Interviewer: What is the target, and where does the binder sit?

Designer: It is a sensor histidine kinase from Streptosporangiaceae, possibly just one domain. The binder, a nanobody, sits against several strands and adjoining loop residues. All structures and binding effects here come from calculation rather than experiment.

Interviewer: Both chains are numbered sequentially, without an antibody scheme.

The target is: LAPQPCLARLDDLVDQMRAAGLDVRLNVEGEPVPLPAGLDLSAYRIVQEALANTLRHAGPTGVGVTIAYRPRVLSLEILDQGPRVGRTGHGGGAGHGLIGMRERVALFQGRLSTGPLPGGGYGVRVTLPLAARVRPGEVVT

The starting nanobody is: QVQLVESGGGLVQAGGSLRLSCAASGFTSDALFMAWYRQAPGKEREWVAAIFYYIGYTKYADSVKGRFTISRDNAKNTVYLQMNSLKPEDTAVYYCYVNDGGEYWGQGTQVTVSA

A model of the two together, with the target as the first chain:
């Protein structure tokens, strides 16, 4: 279990993406709670795929990542600034990353909202339902 | 259901300032972004500014950069547009907009900037 990606390792992912040219800002809201291991991995992969899509389609640019822990949902938001010059990215539609992202979200009965942003850039917002309650001290990895 | 109520519009002389507010009621926890649009007489509605759930990500139309500031107060579900150094060409009806997978528009508030 030791090498499994999880949200606790997002800093490593962010460092990799910064080395690749993204100006990544990571914000965590709410009190982090233990997550089921499958949901934790899927949330990590969603962030990873969204950042990879930014780099592939917009190139080096600014991107904000927000992880919000709410009582009954985990929210992920990834918003990029789009290409610096006046042209749009050339990704050719949804691509494999969005298909995989949609499938991951569906596994947990979540909601995915994506699209171009006003003034340029692309947005991804995901909500993943959480179990109603996790007992204090219970490990969910 | 989500409802958006704008306030703060009015008449102001060129060089003056106004602060618009948009109070959201209902539920917007899934919002992708909140924005201000405006529509001048005889023109199409145009985007002015946007703010995303992620703190620190704001965007502005070139025509308002450096003069307008968008902000929000999550505790009050309210988005603001601080408009400084107003010009006659800023005269328009200003609309609050929220995208949370659906689109929601306010009723608009008139801003008139006299020479």
């Amino acid at each position: 279990l030791a090498p499994q990606p999880c949200l606790a390792r997002l800093d490593d992912l962010v460092d990799q993406m910064r080395a690749a040219g993204l100006d990544v800002r990571l914000n965590v809201e709410g009190e982090p709670v233990p997550l089921p291991a499958g949901l934790d991995l899927s949330a990590y992969r969603i962030v990873q795929e969204a950042l990879a899509n930014t780099l592939r389609h917009a190139g080096p640019t600014g991107v904000g990542v927000t992880i919000a822990y709410r009582p009954r949902v985990l929210s992920l938001e990834i918003l990029d600034q789009g290409p610096r010059v006046g042209r749009t990215g050339h990704g050719g539609g949804a691509g494999h990353g969005l298909i995989g992202m949609r499938e991951r979200v569906a596994l947990f009965q979540g909601r995915l909202s994506t699209g171009p942003l006003p003034g340029g850039g692309y947005g991804v917002r995901v909500t993943l339902p959480l179990a109603a309650r996790v007992r204090p001290g219970e490990v969910v990895t | 259901q989500v409802q958006l109520v704008e306030s703060g519009g009015g008449l102001v002389q060129a060089g003056g300032s106004l602060r618009l507010s948009c109070a959201a009621s209902g539920f917007t926890s899934d919002a992708l972004f909140m924005a201000w649009y405006r529509q001048a007489p005889g023109k199409e509605r145009e985007w002015v500014a946007a703010i995303f759930y992620y703190i620190g990500y704001t965007k502005y139309a070139d025509s308002v950069k450096g003069r307008f500031t968008i902000s929000r107060d999550n505790a009050k579900n309210t988005v603001y547009l601080q408009m400084n150094s107003l010009k006659p060409e800023d005269t328009a009806v200003y609309y609050c907009y929220v995208n949370d997978g659906g689109e929601y528009w306010g009723q608009g508030t008139q801003v008139t900037v006299s020479a």

Each mutant is compared with the baseline, the best design so far. What does tyrosine 53 to glycine, in the nanobody's CDR2, do?

Designer: It is predicted to be highly advantageous and becomes the baseline. The tyrosine only grazes the target's Glu77 and Arg125, as does glycine, which also brushes Leu79. The binder's Phe52 gains contact with the target's Pro118, so losing the ring may let the loop settle better.

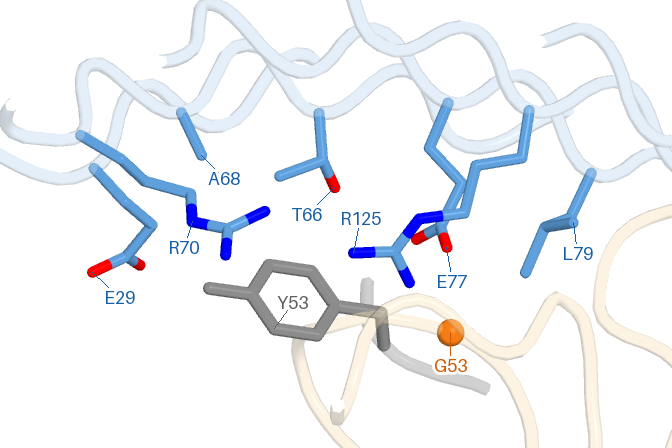
Tyrosine 53 to glycine near Glu77, Leu79 and Arg125, with the old side chain gray, the new orange and target residues blue. Throughout, dashed lines are the polar contacts of just the one model drawn; some don't hold up in repeat predictions, and the text doesn't count them.

Interviewer: And glycine 101 to lysine, in CDR3?

Designer: This mutant scores below the baseline. Glycine lightly touches the target's Leu112 and Ser113, whereas lysine brings a positive charge near its Arg111, probably causing repulsion.

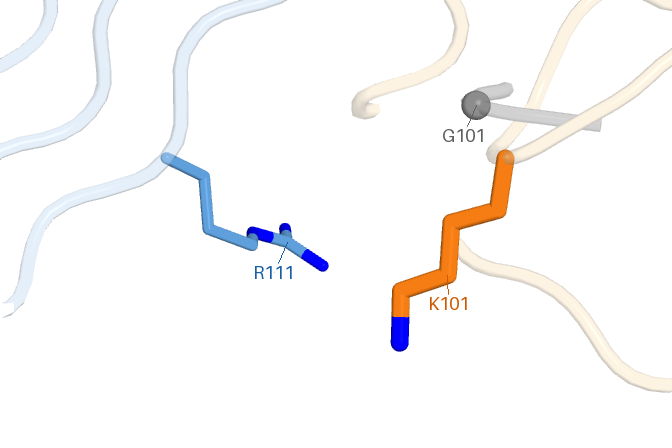
Glycine 101 to lysine beside the target's Arg111, with the old binder laid onto the new pose.

Interviewer: What about glycine 53 to histidine?

Designer: We expect a much weaker binder. The mutant cannot be placed reliably, so there are no new contacts to interpret. Like tyrosine, histidine may be too bulky here.

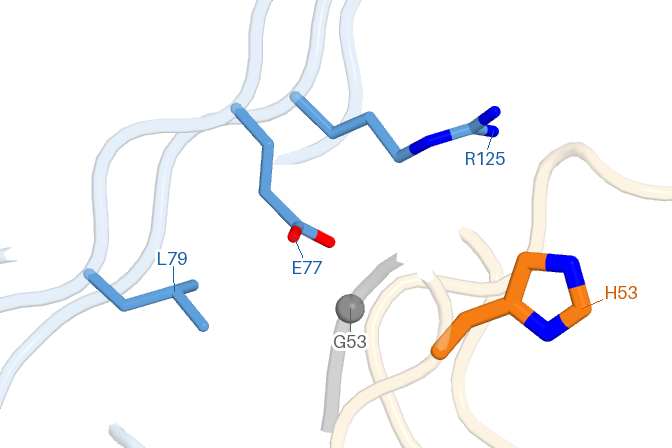
Glycine 53 to histidine, with the target's Glu77, Leu79 and Arg125.

Interviewer: How does glycine 101 to glutamate fare?

Designer: It is predicted to be advantageous and is carried forward. Where glycine offered little, glutamate lies against the target's Arg111 and forms a salt bridge with it. It also hydrogen-bonds to the backbone of Leu112 and, through its own backbone, to Ser113. Nearby, the binder's Asn99 gains a hydrogen bond to the target's Thr114 backbone. Given the lysine result, complementary charge probably matters.

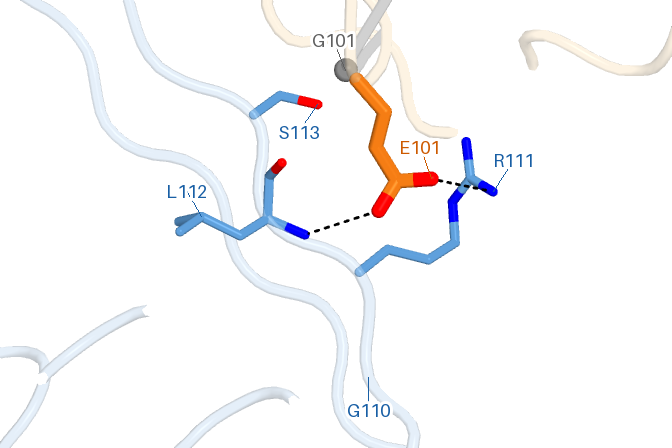
Glycine 101 to glutamate, with the target's Arg111, Leu112 and Ser113.

Interviewer: Suppose we combine leucine 32 to phenylalanine, glycine 53 to tyrosine, tyrosine 54 to arginine and isoleucine 55 to phenylalanine.

Designer: That is expected to be a weaker binder. Phe32 trades the target's Thr114 and Leu117 for Leu79 and Val124. Arg54 forms a salt bridge with the target's Glu29 but loses the backbone hydrogen bond to Glu77, while Tyr53 and Phe55 contribute little contact. No single substitution can be blamed.

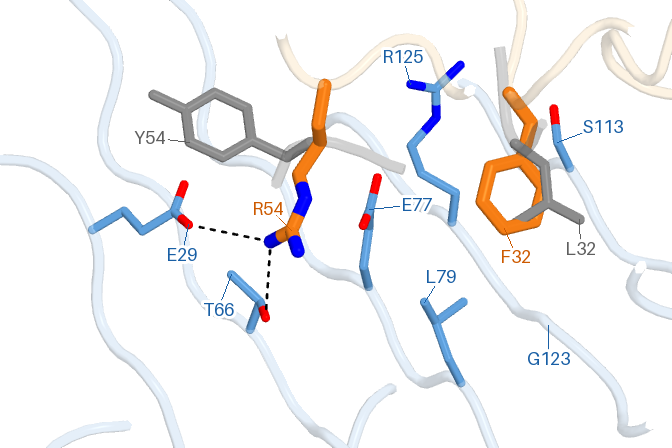
Leucine 32 to phenylalanine and tyrosine 54 to arginine, with the target's Glu29, Glu77, Leu79 and Arg125.

Interviewer: And leucine 32 to phenylalanine alone?

Designer: It is predicted to be damaging. In CDR1, leucine nestles against the target's Ser113, Thr114, Leu117, Gly123 and Arg125. The ring again gives up Thr114 and Leu117 for Leu79 and Val124. The binder's Asp30 and Ala31 lose their bonds to Arg125, although its Asp100 gains a salt bridge there. The larger side chain may displace CDR1.

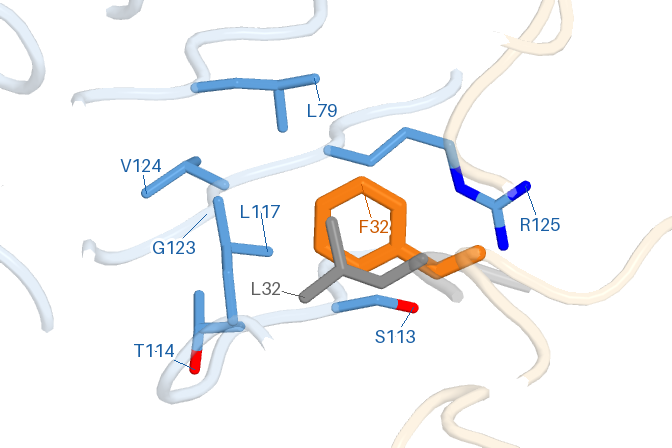
Leucine 32 to phenylalanine among the target's Leu79, Thr114, Leu117, Val124 and Arg125.

Interviewer: What happens with threonine 28 to isoleucine, phenylalanine 33 to serine, phenylalanine 52 to isoleucine and isoleucine 55 to glycine?

Designer: Together they score above the baseline, and all are kept. Ser33 holds on to the target's Pro118 but lets go of Leu117. Ile52 contacts both and adds Leu79, while positions 28 and 55 make no lasting contact. The binder's Ala35 and Lys59 also gain contact with Pro118. Smaller side chains may fit around this proline better, but the credit belongs to the group.

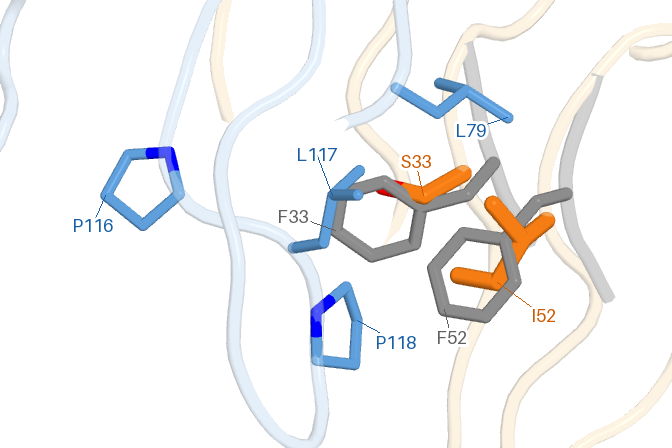
Phenylalanine 52 to isoleucine and phenylalanine 33 to serine, with the target's Leu79, Leu117 and Pro118.

Interviewer: What of tyrosine 54 to serine?

Designer: It is predicted to be tolerated, with no clear gain, so tyrosine stays. Serine loses the ring's packing against the target's Arg70 and Arg125 but keeps the backbone hydrogen bond to Glu77, which suggests the ring is dispensable.

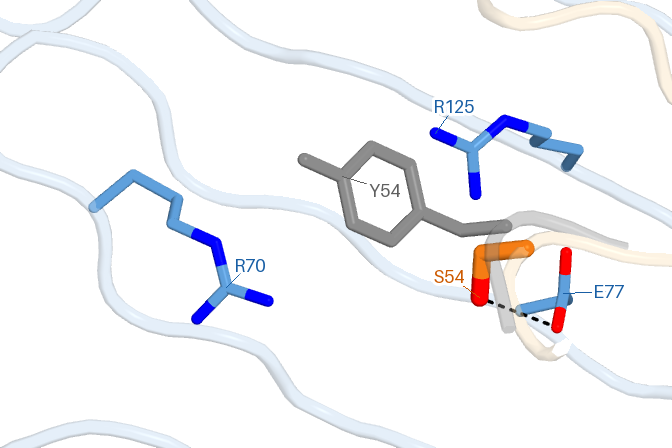
Tyrosine 54 to serine, with the target's Arg70, Glu77 and Arg125.

Interviewer: Take leucine 32 to valine, glycine 53 to arginine, asparagine 99 to tyrosine and glutamate 101 to glycine.

Designer: This mutant scores far below the baseline, and its position on the target is uncertain. It shortens the well-packed Leu32, adds bulk at 53, and replaces the binder's partners for the target's Thr114 and Arg111. Any of these could contribute.

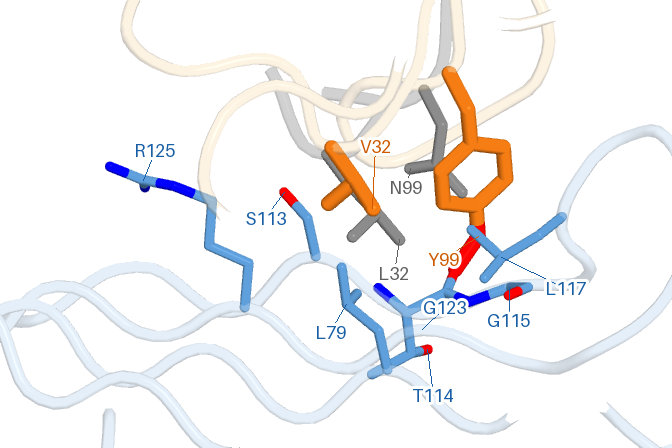
Leucine 32 to valine and asparagine 99 to tyrosine, with the target's Ser113, Thr114, Leu117 and Arg125.

Interviewer: Does serine 29 to glycine matter?

Designer: It scores about level with the baseline and is not adopted. Serine only skims the target's Arg125 and glycine makes no persistent contact, so there seems little to lose.

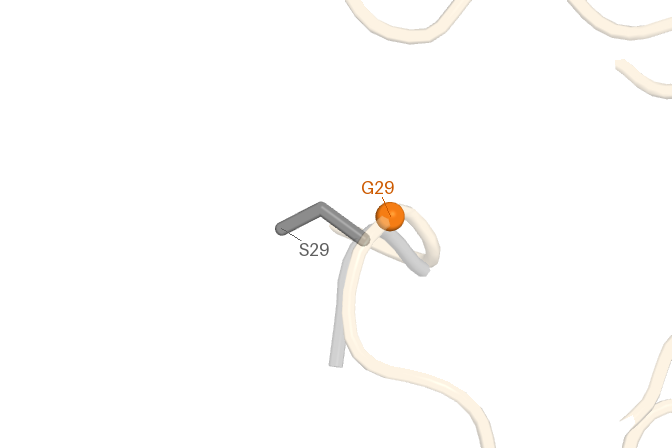
Serine 29 to glycine, with no target residue close enough to draw.

Interviewer: How about aspartate 30 to asparagine, leucine 32 to lysine, tyrosine 97 to phenylalanine and glutamate 101 to aspartate?

Designer: The combination is predicted to be severely damaging. Asn30 loses the salt bridge to the target's Arg125, and Lys32 loses leucine's packing. Asp101 keeps the negative charge but hardly reaches Arg111, perhaps because it is shorter. Phe97 still rests on Pro118. The individual effects cannot be separated.

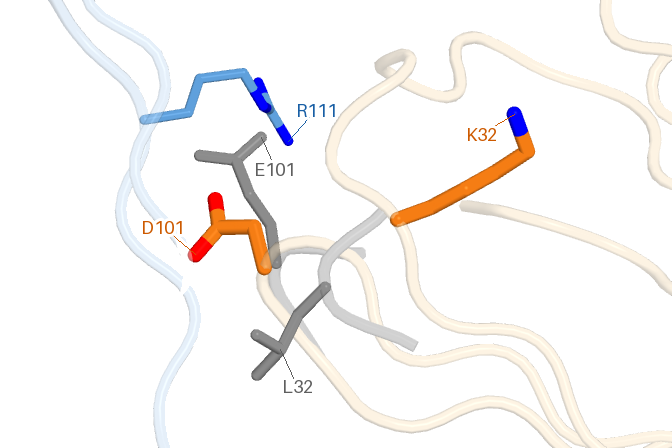
Leucine 32 to lysine and glutamate 101 to aspartate, with the target's Arg111 and the old binder laid onto the new pose.

Interviewer: And methionine 34 to leucine?

Designer: It is expected to bind about as well, and methionine remains. Neither side chain consistently touches the target.

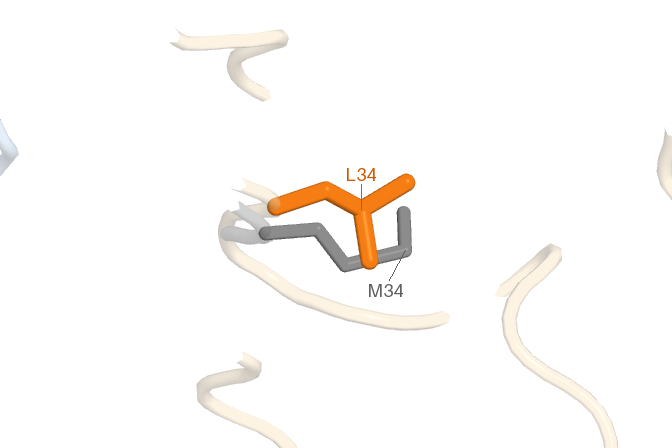
Methionine 34 to leucine, with no target residue within drawing range.

Interviewer: What if serine 29 to glycine and tyrosine 54 to serine join serine 33 to threonine and threonine 58 to leucine?

Designer: The set is predicted to be neutral, leaving the baseline unchanged. Thr33 preserves contact with the target's Pro118, though the binder's Ala35 and Tyr97 lose theirs. Ser54 keeps its backbone bond to the target's Glu77 and adds a hydrogen bond to Arg125, possibly offsetting the losses. Positions 29 and 58 stay peripheral.

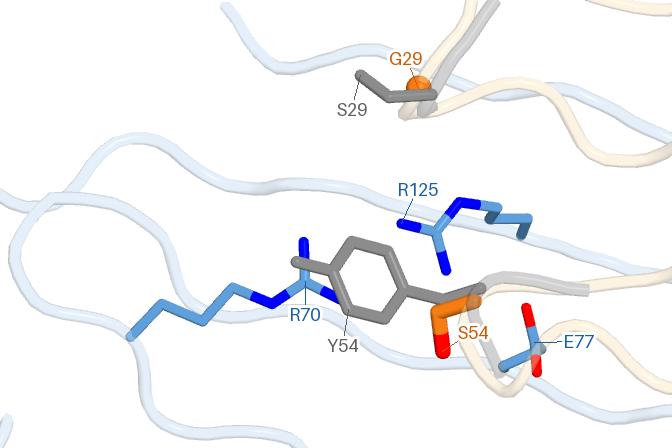
Tyrosine 54 to serine and serine 29 to glycine, with the target's Arg70, Glu77 and Arg125.

Interviewer: What does glutamate 101 to proline do?

Designer: It gives a weaker predicted binder. Proline still leans on the target's Arg111, but it has no charge for the salt bridge and no backbone NH, and the bond to Ser113 disappears. The binder's Asp30 pairs with Arg111, apparently without making up the difference.

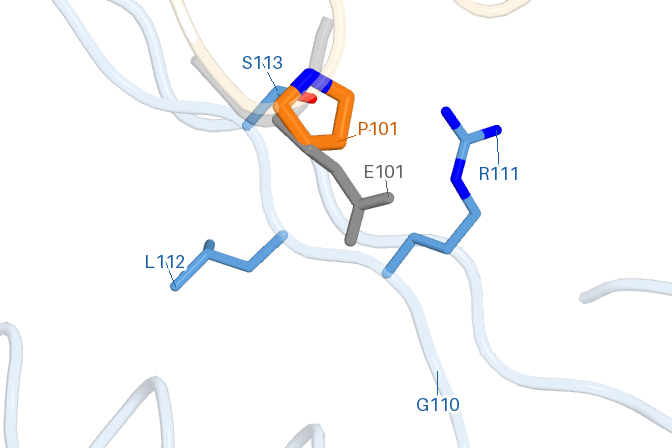
Glutamate 101 to proline, with the target's Arg111, Leu112 and Ser113.

Interviewer: And tyrosine 57 to glutamate?

Designer: That scores much like the baseline and is not kept. Neither residue engages the target steadily, and the binder's Lys59 loses contact with the target's Gly119 at no evident cost. Negative charge seems to need a partner to help.

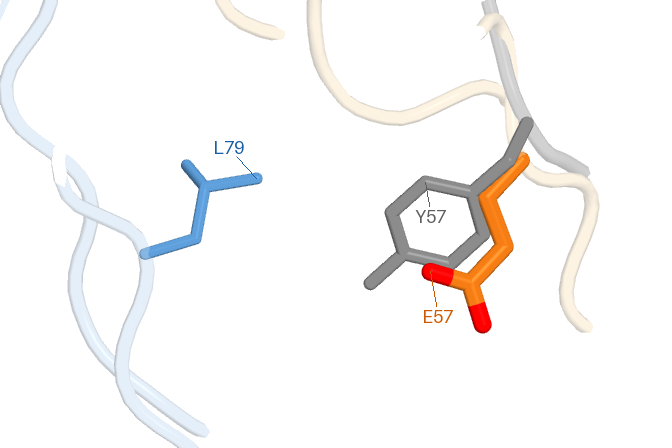
Tyrosine 57 to glutamate, with the target's Leu79.

Interviewer: How does leucine 32 to phenylalanine fare on the current baseline?

Designer: Here it is predicted to be strongly damaging. The ring retains the target's Leu117 and adds Leu79 and Val124, but again loses Thr114. Poor shape fit is plausible, though the contacts do not explain the larger penalty.

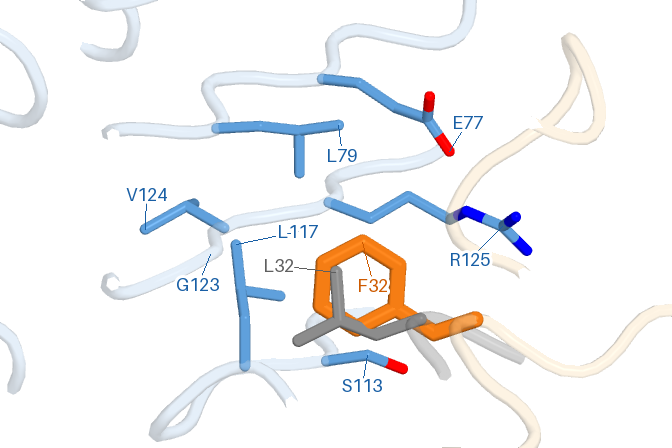
Leucine 32 to phenylalanine, with the target's Leu79, Ser113, Leu117, Val124 and Arg125.

Interviewer: Which design comes out best?

Designer: The one carrying Ile28, Ser33, Ile52, Gly53, Gly55 and Glu101. It scores far above the start, with a confidently modelled interface.

Its sequence is: QVQLVESGGGLVQAGGSLRLSCAASGFISDALSMAWYRQAPGKEREWVAAIIGYGGYTKYADSVKGRFTISRDNAKNTVYLQMNSLKPEDTAVYYCYVNDEGEYWGQGTQVTVSA

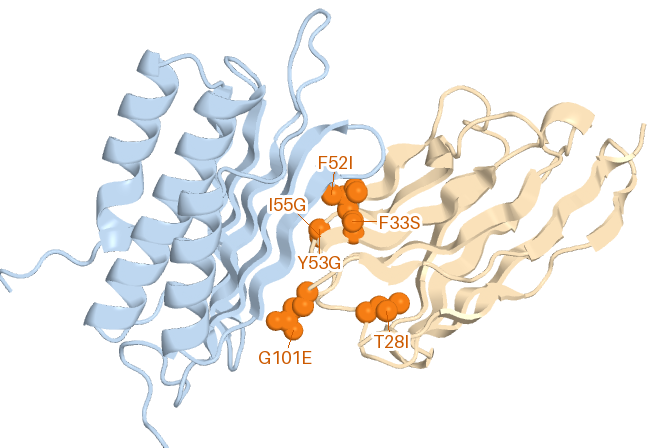
The final complex, with the target pale blue, the binder pale orange and side chains that differ from the start as orange spheres.

Interviewer: So what does this target want from a binder?

Designer: The predictions favor acidic partners for its arginines: Glu101 and Asp100 for Arg111, and Asp30 for Arg125. They favor leucine at binder position 32, against the target's Ser113, Thr114, Leu117, Gly123 and Arg125, and glycine at 53.

The target's Pro118 is cradled by the binder's Ser33, Ala35, Trp47, Ala50, Ile52 and Tyr97, with the smaller residues at 33 and 52 supported only as part of a group. Hydrogen bonds from binder residues 54, 59 and 99 reach the target's Glu77, Pro118 and Thr114, respectively. Binder positions 29, 34 and 57, and the side chain at 54, accept the substitutions tried.

The predictions argue against rings at 32 or 53, and against lysine or proline at 101, where a negative side chain long enough to reach the target's Arg111 fares best.